Researcher: The binder covers a surface of ribosomal protein uS8 made mostly of loops, with parts of strands and helices.

Target: MFITDPISDMIVRIKNANQRKFKTVLIPYSNKKAKILEILLNEGYISSFVTKGEGKDKTLEVALKYKGNQSAIIDFKRISKPGLRVYAAANNLSSVLSGYGTVIISTSKGVMTEKQARKENVGGEVLAYIW

Starting antibody Fv: VH: QVQLVQSGAEVKKPGASVKVSCKGSGYSSTNYYMHWVRQAPGQRLEWIGEIDSSDGGTKYNQKFKGRVTLTVDISASTAYMELSSLRSEDTAVYYCARRDSKGGLPKEIWGQGTLVTVSS VL: DVVMTQSPLSLPVTPGEPASISCRSSQSLDNIFADILVNWYLQKPGQSPQLLIYGASTRFSGVPDRFSGSGSGTDFTLKISRVEAEDVGVYYCMQRSVSSLTFGQGTKVEIK

This is the structural model for those sequences.
């Protein structure tokens, strides 16, 4: 099956699993998805993730995080899409998110948060916003 | 338990400066944003600015840029707002408000407020 | 700057009845990498503001479920399903955008 936006696919899978209060969700592997999940883990949105399988069966198993009835993920939005790419300088992004969530940016130095991008003084493609 | 305690009321003359402190207790994290908001008598809340505790980065309401300085002393768990060139219209209660988040579970808490009176 | 306009500015209510407060922003939320973040606050007489709703619709920890928020774009609403005596005070909406953080005028809710 051809997926036109793999990052949107990952976001939808995670959001659907959260809605149903699943413990885990499986996501087809990619390096970029793994880097995004590292950010989600470090920012406290998920409990863990592991890579399973090999080759084209390789997947990311994400352990979702809850406190009581509330998911650690309130919303997760795709920003830059095929057909409408969104780019930003690092200093513009930090002023929007001052304690209100995390922006995930693809830069020349890798996939990172808006805060890290500002510290590294790099801009990039705004992949997603999570809170 | 978890709280922000602000310095006491101040009476100042026009042209002076004031420095309000906001001390946190009961927190284990040092990564947060401190916002400063004021409320003149009978008026709406007005945002002054914010400071990122992790790198000292600030953003100010343009109305106050040039007159306000926000700082944080991490070792003392204390944030400061200094407002210079005071005018009578700066008479207000000044609040600090701390915001941080762990995933989708943000924490937000406000100080008790500090009355600053500017009169000749 | 984004201007937040509340309606009504004064809201006398009878205990047990519903209440609804609207907030309209001067700019539509269509920022392609960030939403306009909307919060609701209650300032009880003589107290600091307290957060009720963040992200337009998410209740803050410890806030009773009689409070609910909704809206998107330019129009946002706070609802209290059954007003109680402790709900009196001034309600503020707040927005956070790239260029500003601004509050509405406030809506004074009082029991009659």
């Amino acid at each position: 099956m051809f997926i036109t936006d793999p990052i949107s696919d990952m976001i939808v899978r995670i959001k659907n699993a959260n809605q149903r209060k699943f413990k885990t969700v499986l996501i087809p592997y990619s390096n970029k998805k793994a880097k995004i999940l590292e950010i989600l883990l470090n920012e406290g949105y998920i409990s863990s993730f592991v890579t399973k399988g090999e080759g084209k069966d390789k997947t990311l198993e994400v352990a979702l995080k809850y406190k009581g009835n509330q998911s650690a993920i309130i919303d997760f939005k795709r920003i830059s899409k095929p057909g409408l790419r969104v780019y930003a300088a690092a200093n513009n992004l930090s002023s929007v998110l001052s304690g209100y969530g995390t922006v995930i940016i693809s830069t020349s130095k890798g996939v990172m948060t808006e805060k890290q991008a500002r510290k590294e003084n790099v801009g990039g493609e705004v992949l997603a916003y999570i809170w | 338990q978890v709280q922000l305690v602000q310095s006491g009321a101040e009476v100042k003359k026009p042209g002076a400066s004031v420095k309000v402190s906001c001390k946190g207790s009961g927190y284990s994290s040092t990564n947060y944003y401190m916002h400063w908001v004021r409320q003149a008598p009978g008026q709406r809340l007005e945002w002054i600015g914010e400071i990122d505790s992790s790198d000292g980065g600030t953003k100010y309401n343009q109305k106050f840029k040039g007159r306000v300085t926000l700082t944080v002393d991490i070792s003392a768990s204390t944030a400061y707002m200094e407002l210079s060139s005071l005018r009578s219209e700066d008479t207000a209660v000044y609040y600090c408000a701390r915001r941080d988040s762990k995933g989708g579970l943000p924490k937000e808490i406000w100080g008790q407020g500090t009355l600053v009176t500017v009169s000749s | 700057d984004v201007v937040m306009t509340q309606s009504p500015l004064s809201l006398p209510v009878t205990p047990g009845e519903p209440a609804s407060i609207s907030c309209r922003s001067s700019q539509s939320l269509d920022n392609i990498f960030a939403d306009i973040l909307v919060n609701w606050y209650l300032q009880k007489p003589g107290q600091s503001p307290q957060l009720l709703i963040y992200g337009a619709s998410t209740r803050f920890s410890g806030v009773p479920d009689r409070f609910s928020g909704s809206g998107s774009g330019t129009d946002f609403t706070l609802k209290i399903s059954r007003v109680e005596a402790e709900d009196v005070g001034v309600y503020y909406c707040m927005q956070r955008s790239v260029s500003s953080l601004t509050f509405g005028q406030g809506t004074k809710v009082e029991i009659k």

Modeller: All structures and outcomes here are computed predictions, so real binding may differ. Numbering is sequential along each chain. Binder residues carry VH or VL; the rest are the target's. Each round starts from the baseline, the best design so far.

Researcher: What's the outcome of S to N at VL position 97 with V to A at VL 98?

Modeller: No meaningful predicted shift. VL V98 rests against V96, which both new residues only graze, so that packing seems dispensable. The baseline stays.

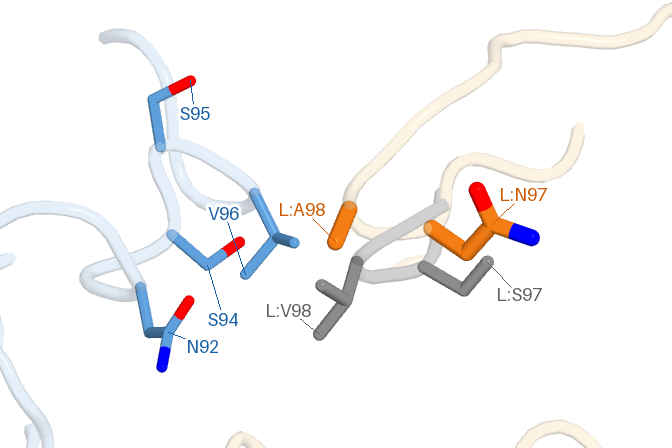
VL 97 S to N and 98 V to A near S95 and V96, with old side chains gray, new orange and target residues blue. Only one of the repeated predictions is pictured each time, with dashes for its possible hydrogen bonds; the text counts only contacts that most of the models share.

Researcher: Would E to H at VH 50 with L to K at VH 105 bind more strongly or weakly?

Modeller: More weakly, by prediction. VH 50 trades its hydrogen bond to S98 for contact with S95. VH 105 keeps Q70 but loses K67, perhaps because the lysines repel.

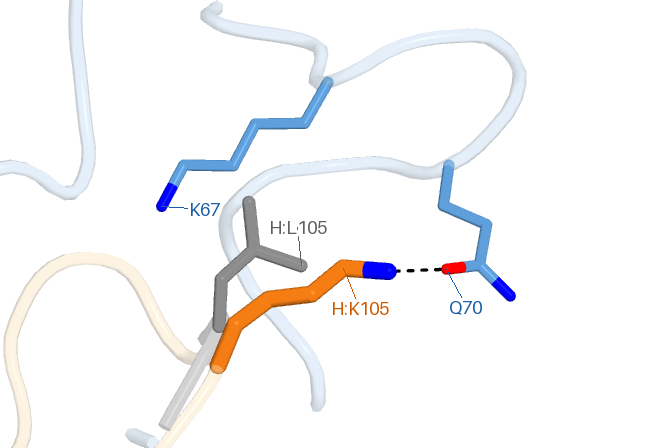
L to K at VH 105, beside K67 and Q70.

Researcher: What's your estimate for S to Q at VH 101 with R to A at VL 96?

Modeller: Predicted binding is preserved. VH 101 only skims the target either way. VL 96 loses its hydrogen bond to the S95 backbone, but new bonds elsewhere may compensate.

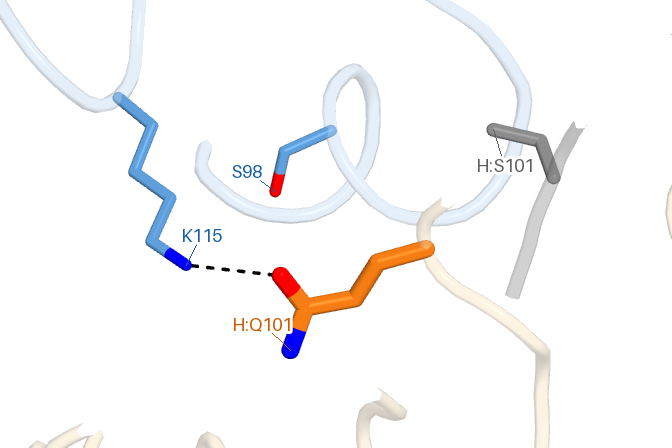
S to Q at VH 101 near S98 and K115, with the old binder overlaid on the new pose.

Researcher: Does S to R at VH 101 with L to W at VH 105 reduce binding?

Modeller: No, predicted binding increases, and this becomes the baseline. The arginine forms a salt bridge with E43, hydrogen-bonds to Y45 and T102, and lies against Y100. Where leucine meets only K67 and Q70, the broad tryptophan ring also covers K65, Y66, S71 and A72. Either edit could contribute.

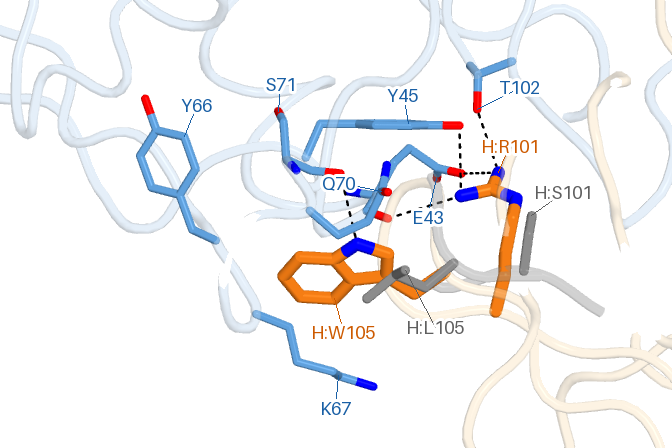
VH 101 S to R and 105 L to W, with E43, Y45, K67 and Q70.

Researcher: What's the verdict on G to L at VH 104 with I to F at VL 36?

Modeller: Unfavorable: far weaker predicted binding. VL 36 keeps W131 and adds K77, but VH 104 and VH G103 lose their backbone hydrogen bonds to A72 and E43. Glycine may permit a loop shape that leucine resists.

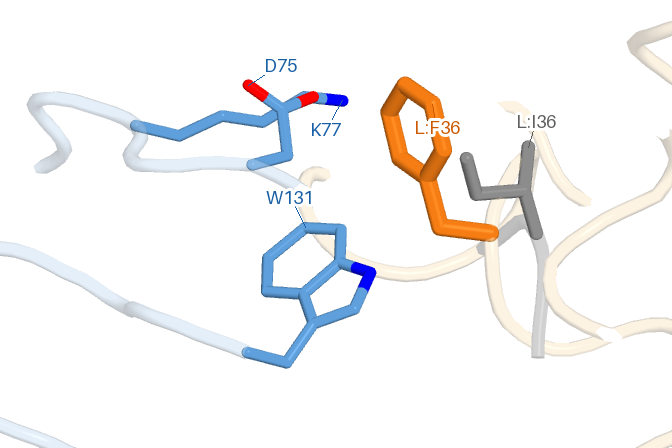
I to F at VL 36, beside K77 and W131.

Researcher: What comes of Y to F at VH 33 with G to L at VH 103?

Modeller: A predicted reduction. VH 33 shifts from S98 and G99 to S95 and S98. The VH 103 backbone bonds to K65 instead of E43, and VH R101 loses its salt bridge, suggesting a disturbed loop.

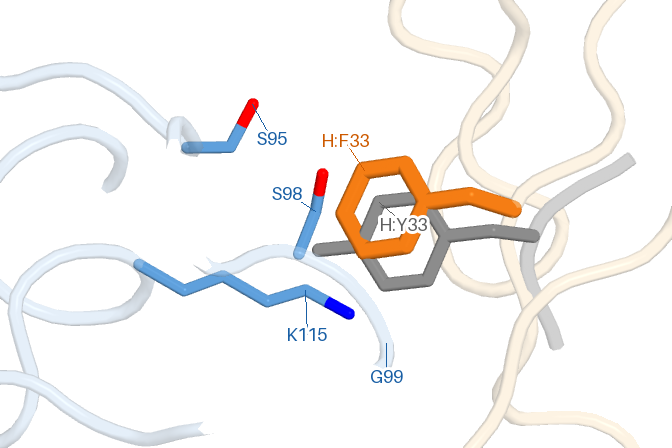
Y to F at VH 33, near S95, S98 and G99.

Researcher: Is Y to R at VH 33 with S to E at VL 97 a stronger or weaker candidate?

Modeller: Weaker, as modelled. The ring against S98 and G99 gives way to a positive charge near R118, which probably repels it. VL 97 loses only a faint contact with V96.

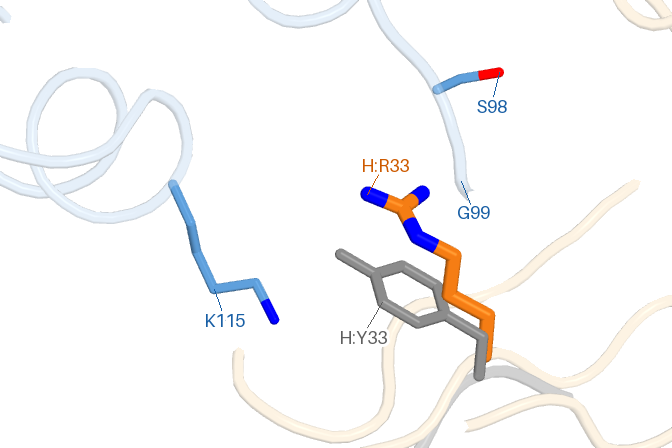
Y to R at VH 33, near S98, G99 and K115.

Researcher: Would you expect D to P at VL 35 with S to N at VL 97 to strengthen, weaken or preserve binding?

Modeller: Strengthen it, by prediction, and both edits join the baseline. VL D35 has no lasting contact in the previous baseline, whereas proline nestles against L97, Y129 and W131. VL 97 drifts off V96, so covering that hydrophobic patch is the likelier explanation, though the edits aren't separated.

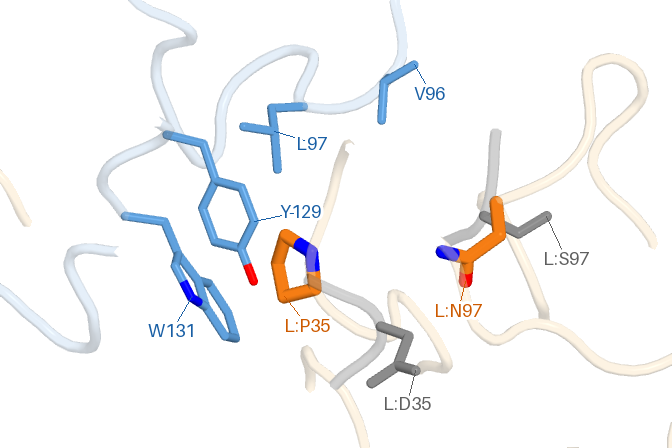
VL 35 D to P and 97 S to N, with V96, L97, Y129 and W131.

Researcher: Does K to E at VH 107 with R to D at VL 96 reduce binding?

Modeller: Yes, predicted binding falls. VH 107 has no stable contact either way. VL R96 bonds to the S98 backbone and leans on Y100, both of which the shorter aspartate hardly reaches.

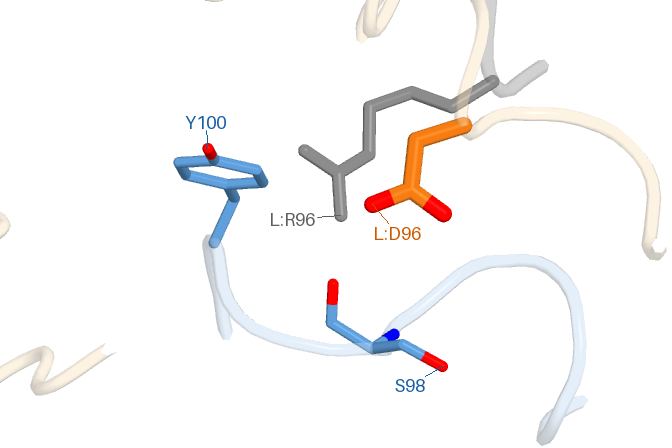
R to D at VL 96, beside S98 and Y100.

Researcher: Your verdict on G to L at VH 57 with T to I at VL 58?

Modeller: No real predicted change. Leucine gains contact with R118, and isoleucine sits more firmly on I74 and W131. Hydrogen bonds to Y45 and S98 disappear elsewhere, possibly cancelling the gains.

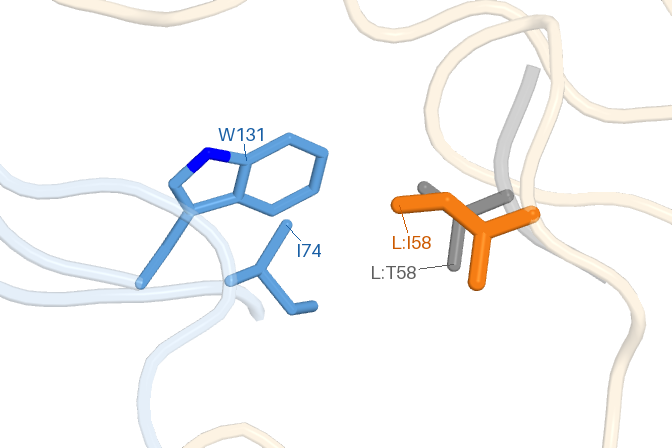
T to I at VL 58, beside I74 and W131.

Researcher: What's the outcome of P to I at VH 106 with A to P at VL 34?

Modeller: No meaningful computed shift. Isoleucine newly reaches Y100, but VL 34 keeps V96 while losing L97, and neighboring VL P35 loses W131. These may offset each other.

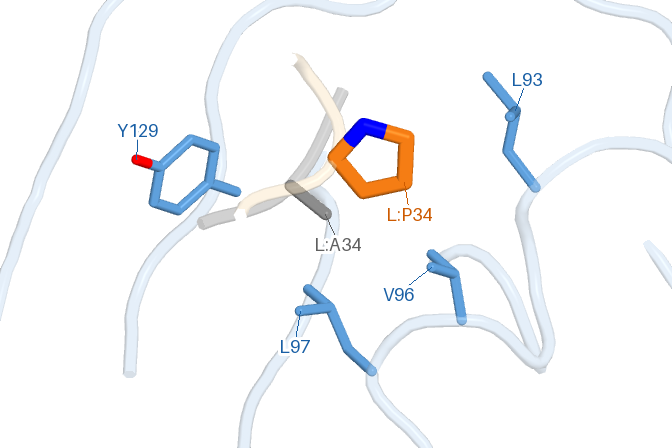
A to P at VL 34, near V96 and L97.

Researcher: Stronger or weaker with E to L at VH 50 and R to W at VH 99?

Modeller: Weaker, the prediction says. VH 50 has no steady partner before or after, and VH 99 still meets Y100. VH R101 loses its bond to Y45, but the contacts otherwise explain little.

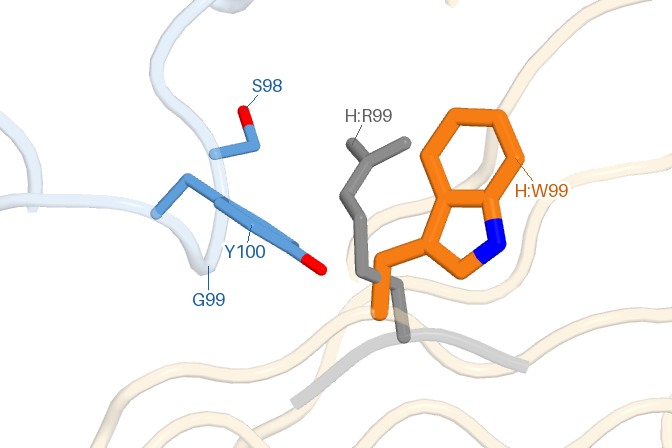
R to W at VH 99, near S98, G99 and Y100.

Researcher: What's your estimate for G to L at VH 57 with P to I at VH 106?

Modeller: Predicted binding strengthens, making this the baseline. Two previously unengaged positions now rest on R118 and Y100 respectively, and VH R101 gains bonds to G101 and T102. Both edits appear earlier in neutral pairs, so either they help jointly or their earlier partners mask a benefit.

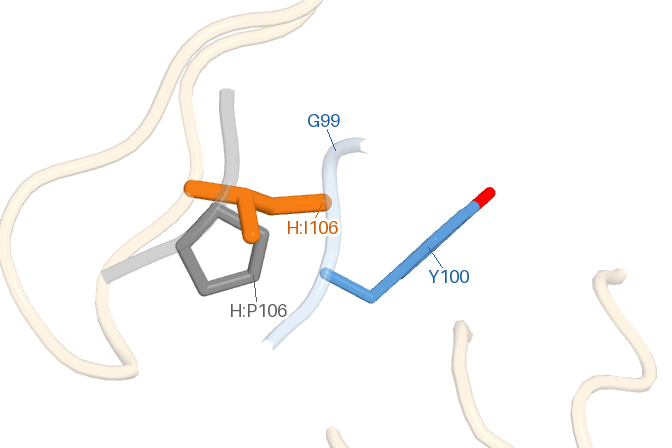
P to I at VH 106, beside G99 and Y100.

Researcher: Does W to L at VH 105 with T to N at VL 58 reduce binding?

Modeller: No, predicted binding holds, and the baseline stays. VH 105 retreats to K67 and Q70, while VL 58 settles closer to I74. This hints that VH R101 matters more than the tryptophan introduced with it.

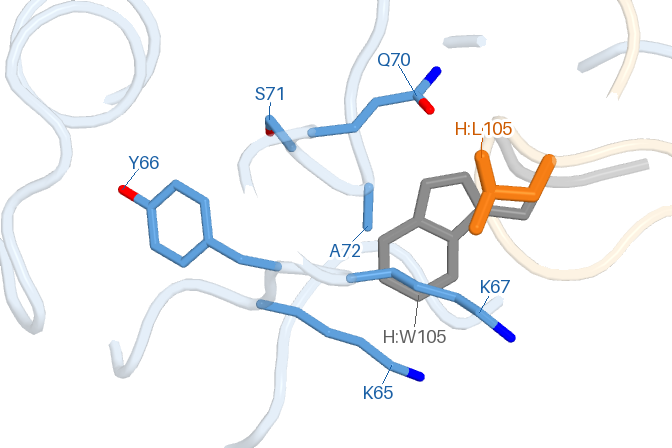
W to L at VH 105, near K67, Q70 and A72.

Researcher: What's the verdict on R to K at VH 101 with G to R at VH 103?

Modeller: Unfavorable: weaker modelled binding. Lysine loses arginine's network around E43 and sits near the like-charged K115, so charge alone seems insufficient. VH 103 bonds to N42 instead of E43, and VH G104 lets go of A72.

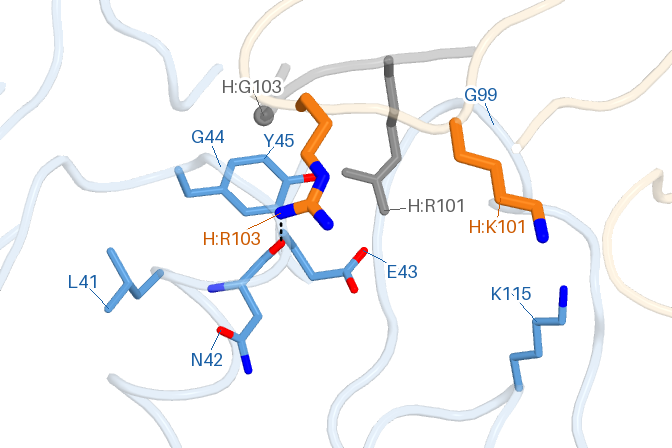
VH 101 R to K and 103 G to R, with N42, E43, Y45 and K115.

Researcher: What comes of G to N at VH 104 with P to L at VL 35?

Modeller: A large predicted reduction, which the contacts don't readily explain. Asparagine keeps the A72 bond and adds contacts, while leucine covers proline's patch. Some packing shifts elsewhere, and the distinctive backbone preferences of glycine or proline may matter.

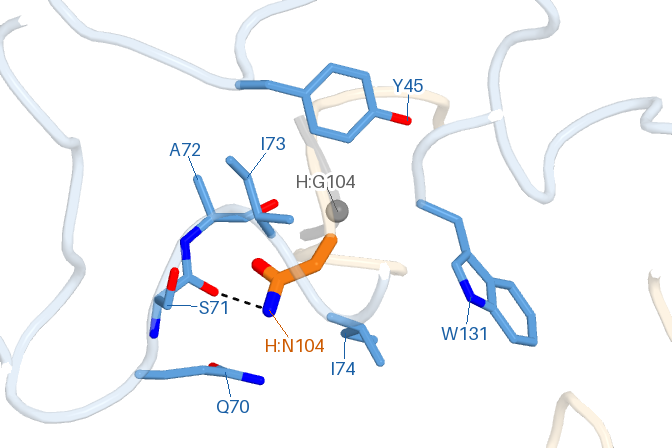
G to N at VH 104, near S71, A72 and I74.

Researcher: Is R to M at VH 101 with A to G at VL 34 stronger or weaker?

Modeller: Far weaker, as predicted. Methionine keeps Y100 but cannot reproduce arginine's salt bridge and hydrogen bonds. VL 34 trades V96 for a backbone bond to K77, and nearby hydrophobic contacts loosen, so both edits may hurt.

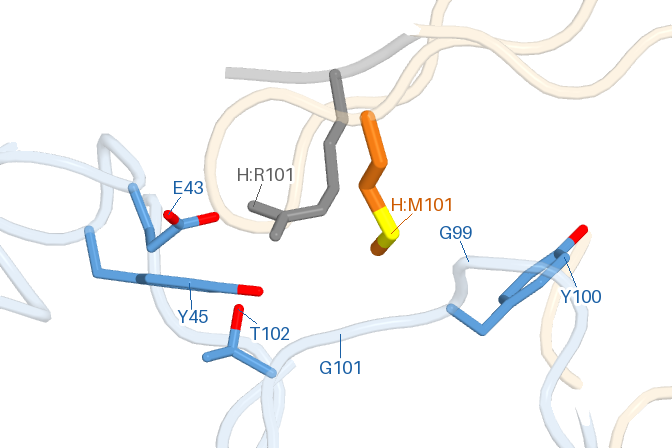
R to M at VH 101, near E43, Y45, Y100 and T102.

Researcher: Which design is best overall?

Modeller: The one carrying VH L57, R101, W105 and I106 with VL P35 and N97. It is predicted to bind far better than the start, with a confidently modelled interface.

Its sequence: VH: QVQLVQSGAEVKKPGASVKVSCKGSGYSSTNYYMHWVRQAPGQRLEWIGEIDSSDGLTKYNQKFKGRVTLTVDISASTAYMELSSLRSEDTAVYYCARRDRKGGWIKEIWGQGTLVTVSS VL: DVVMTQSPLSLPVTPGEPASISCRSSQSLDNIFAPILVNWYLQKPGQSPQLLIYGASTRFSGVPDRFSGSGSGTDFTLKISRVEAEDVGVYYCMQRNVSSLTFGQGTKVEIK

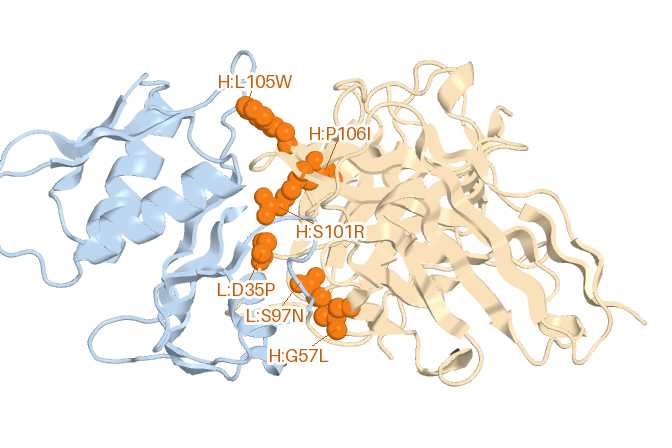
The final complex, with the target pale blue, the binder pale orange and changed side chains as orange spheres.

Researcher: What does this target want from a binder?

Modeller: The predictions favor arginine at VH 101, bonding to E43, Y45 and T102, and glycines at VH 103 and 104, pairing with the target's backbone. They favor proline at VL 35 against L97, Y129 and W131, and nonpolar side chains at VH 57 and 106 together, against R118 and Y100. Tyrosine suits VH 33 and arginine suits VH 99 and VL 96, while VH 105 appears to accept tryptophan or leucine.

Since the edits come in pairs, these preferences are inferences. The predictions argue against replacing those glycines, putting an acid at VL 96, or bringing new positive charge close to K67, K115 or R118.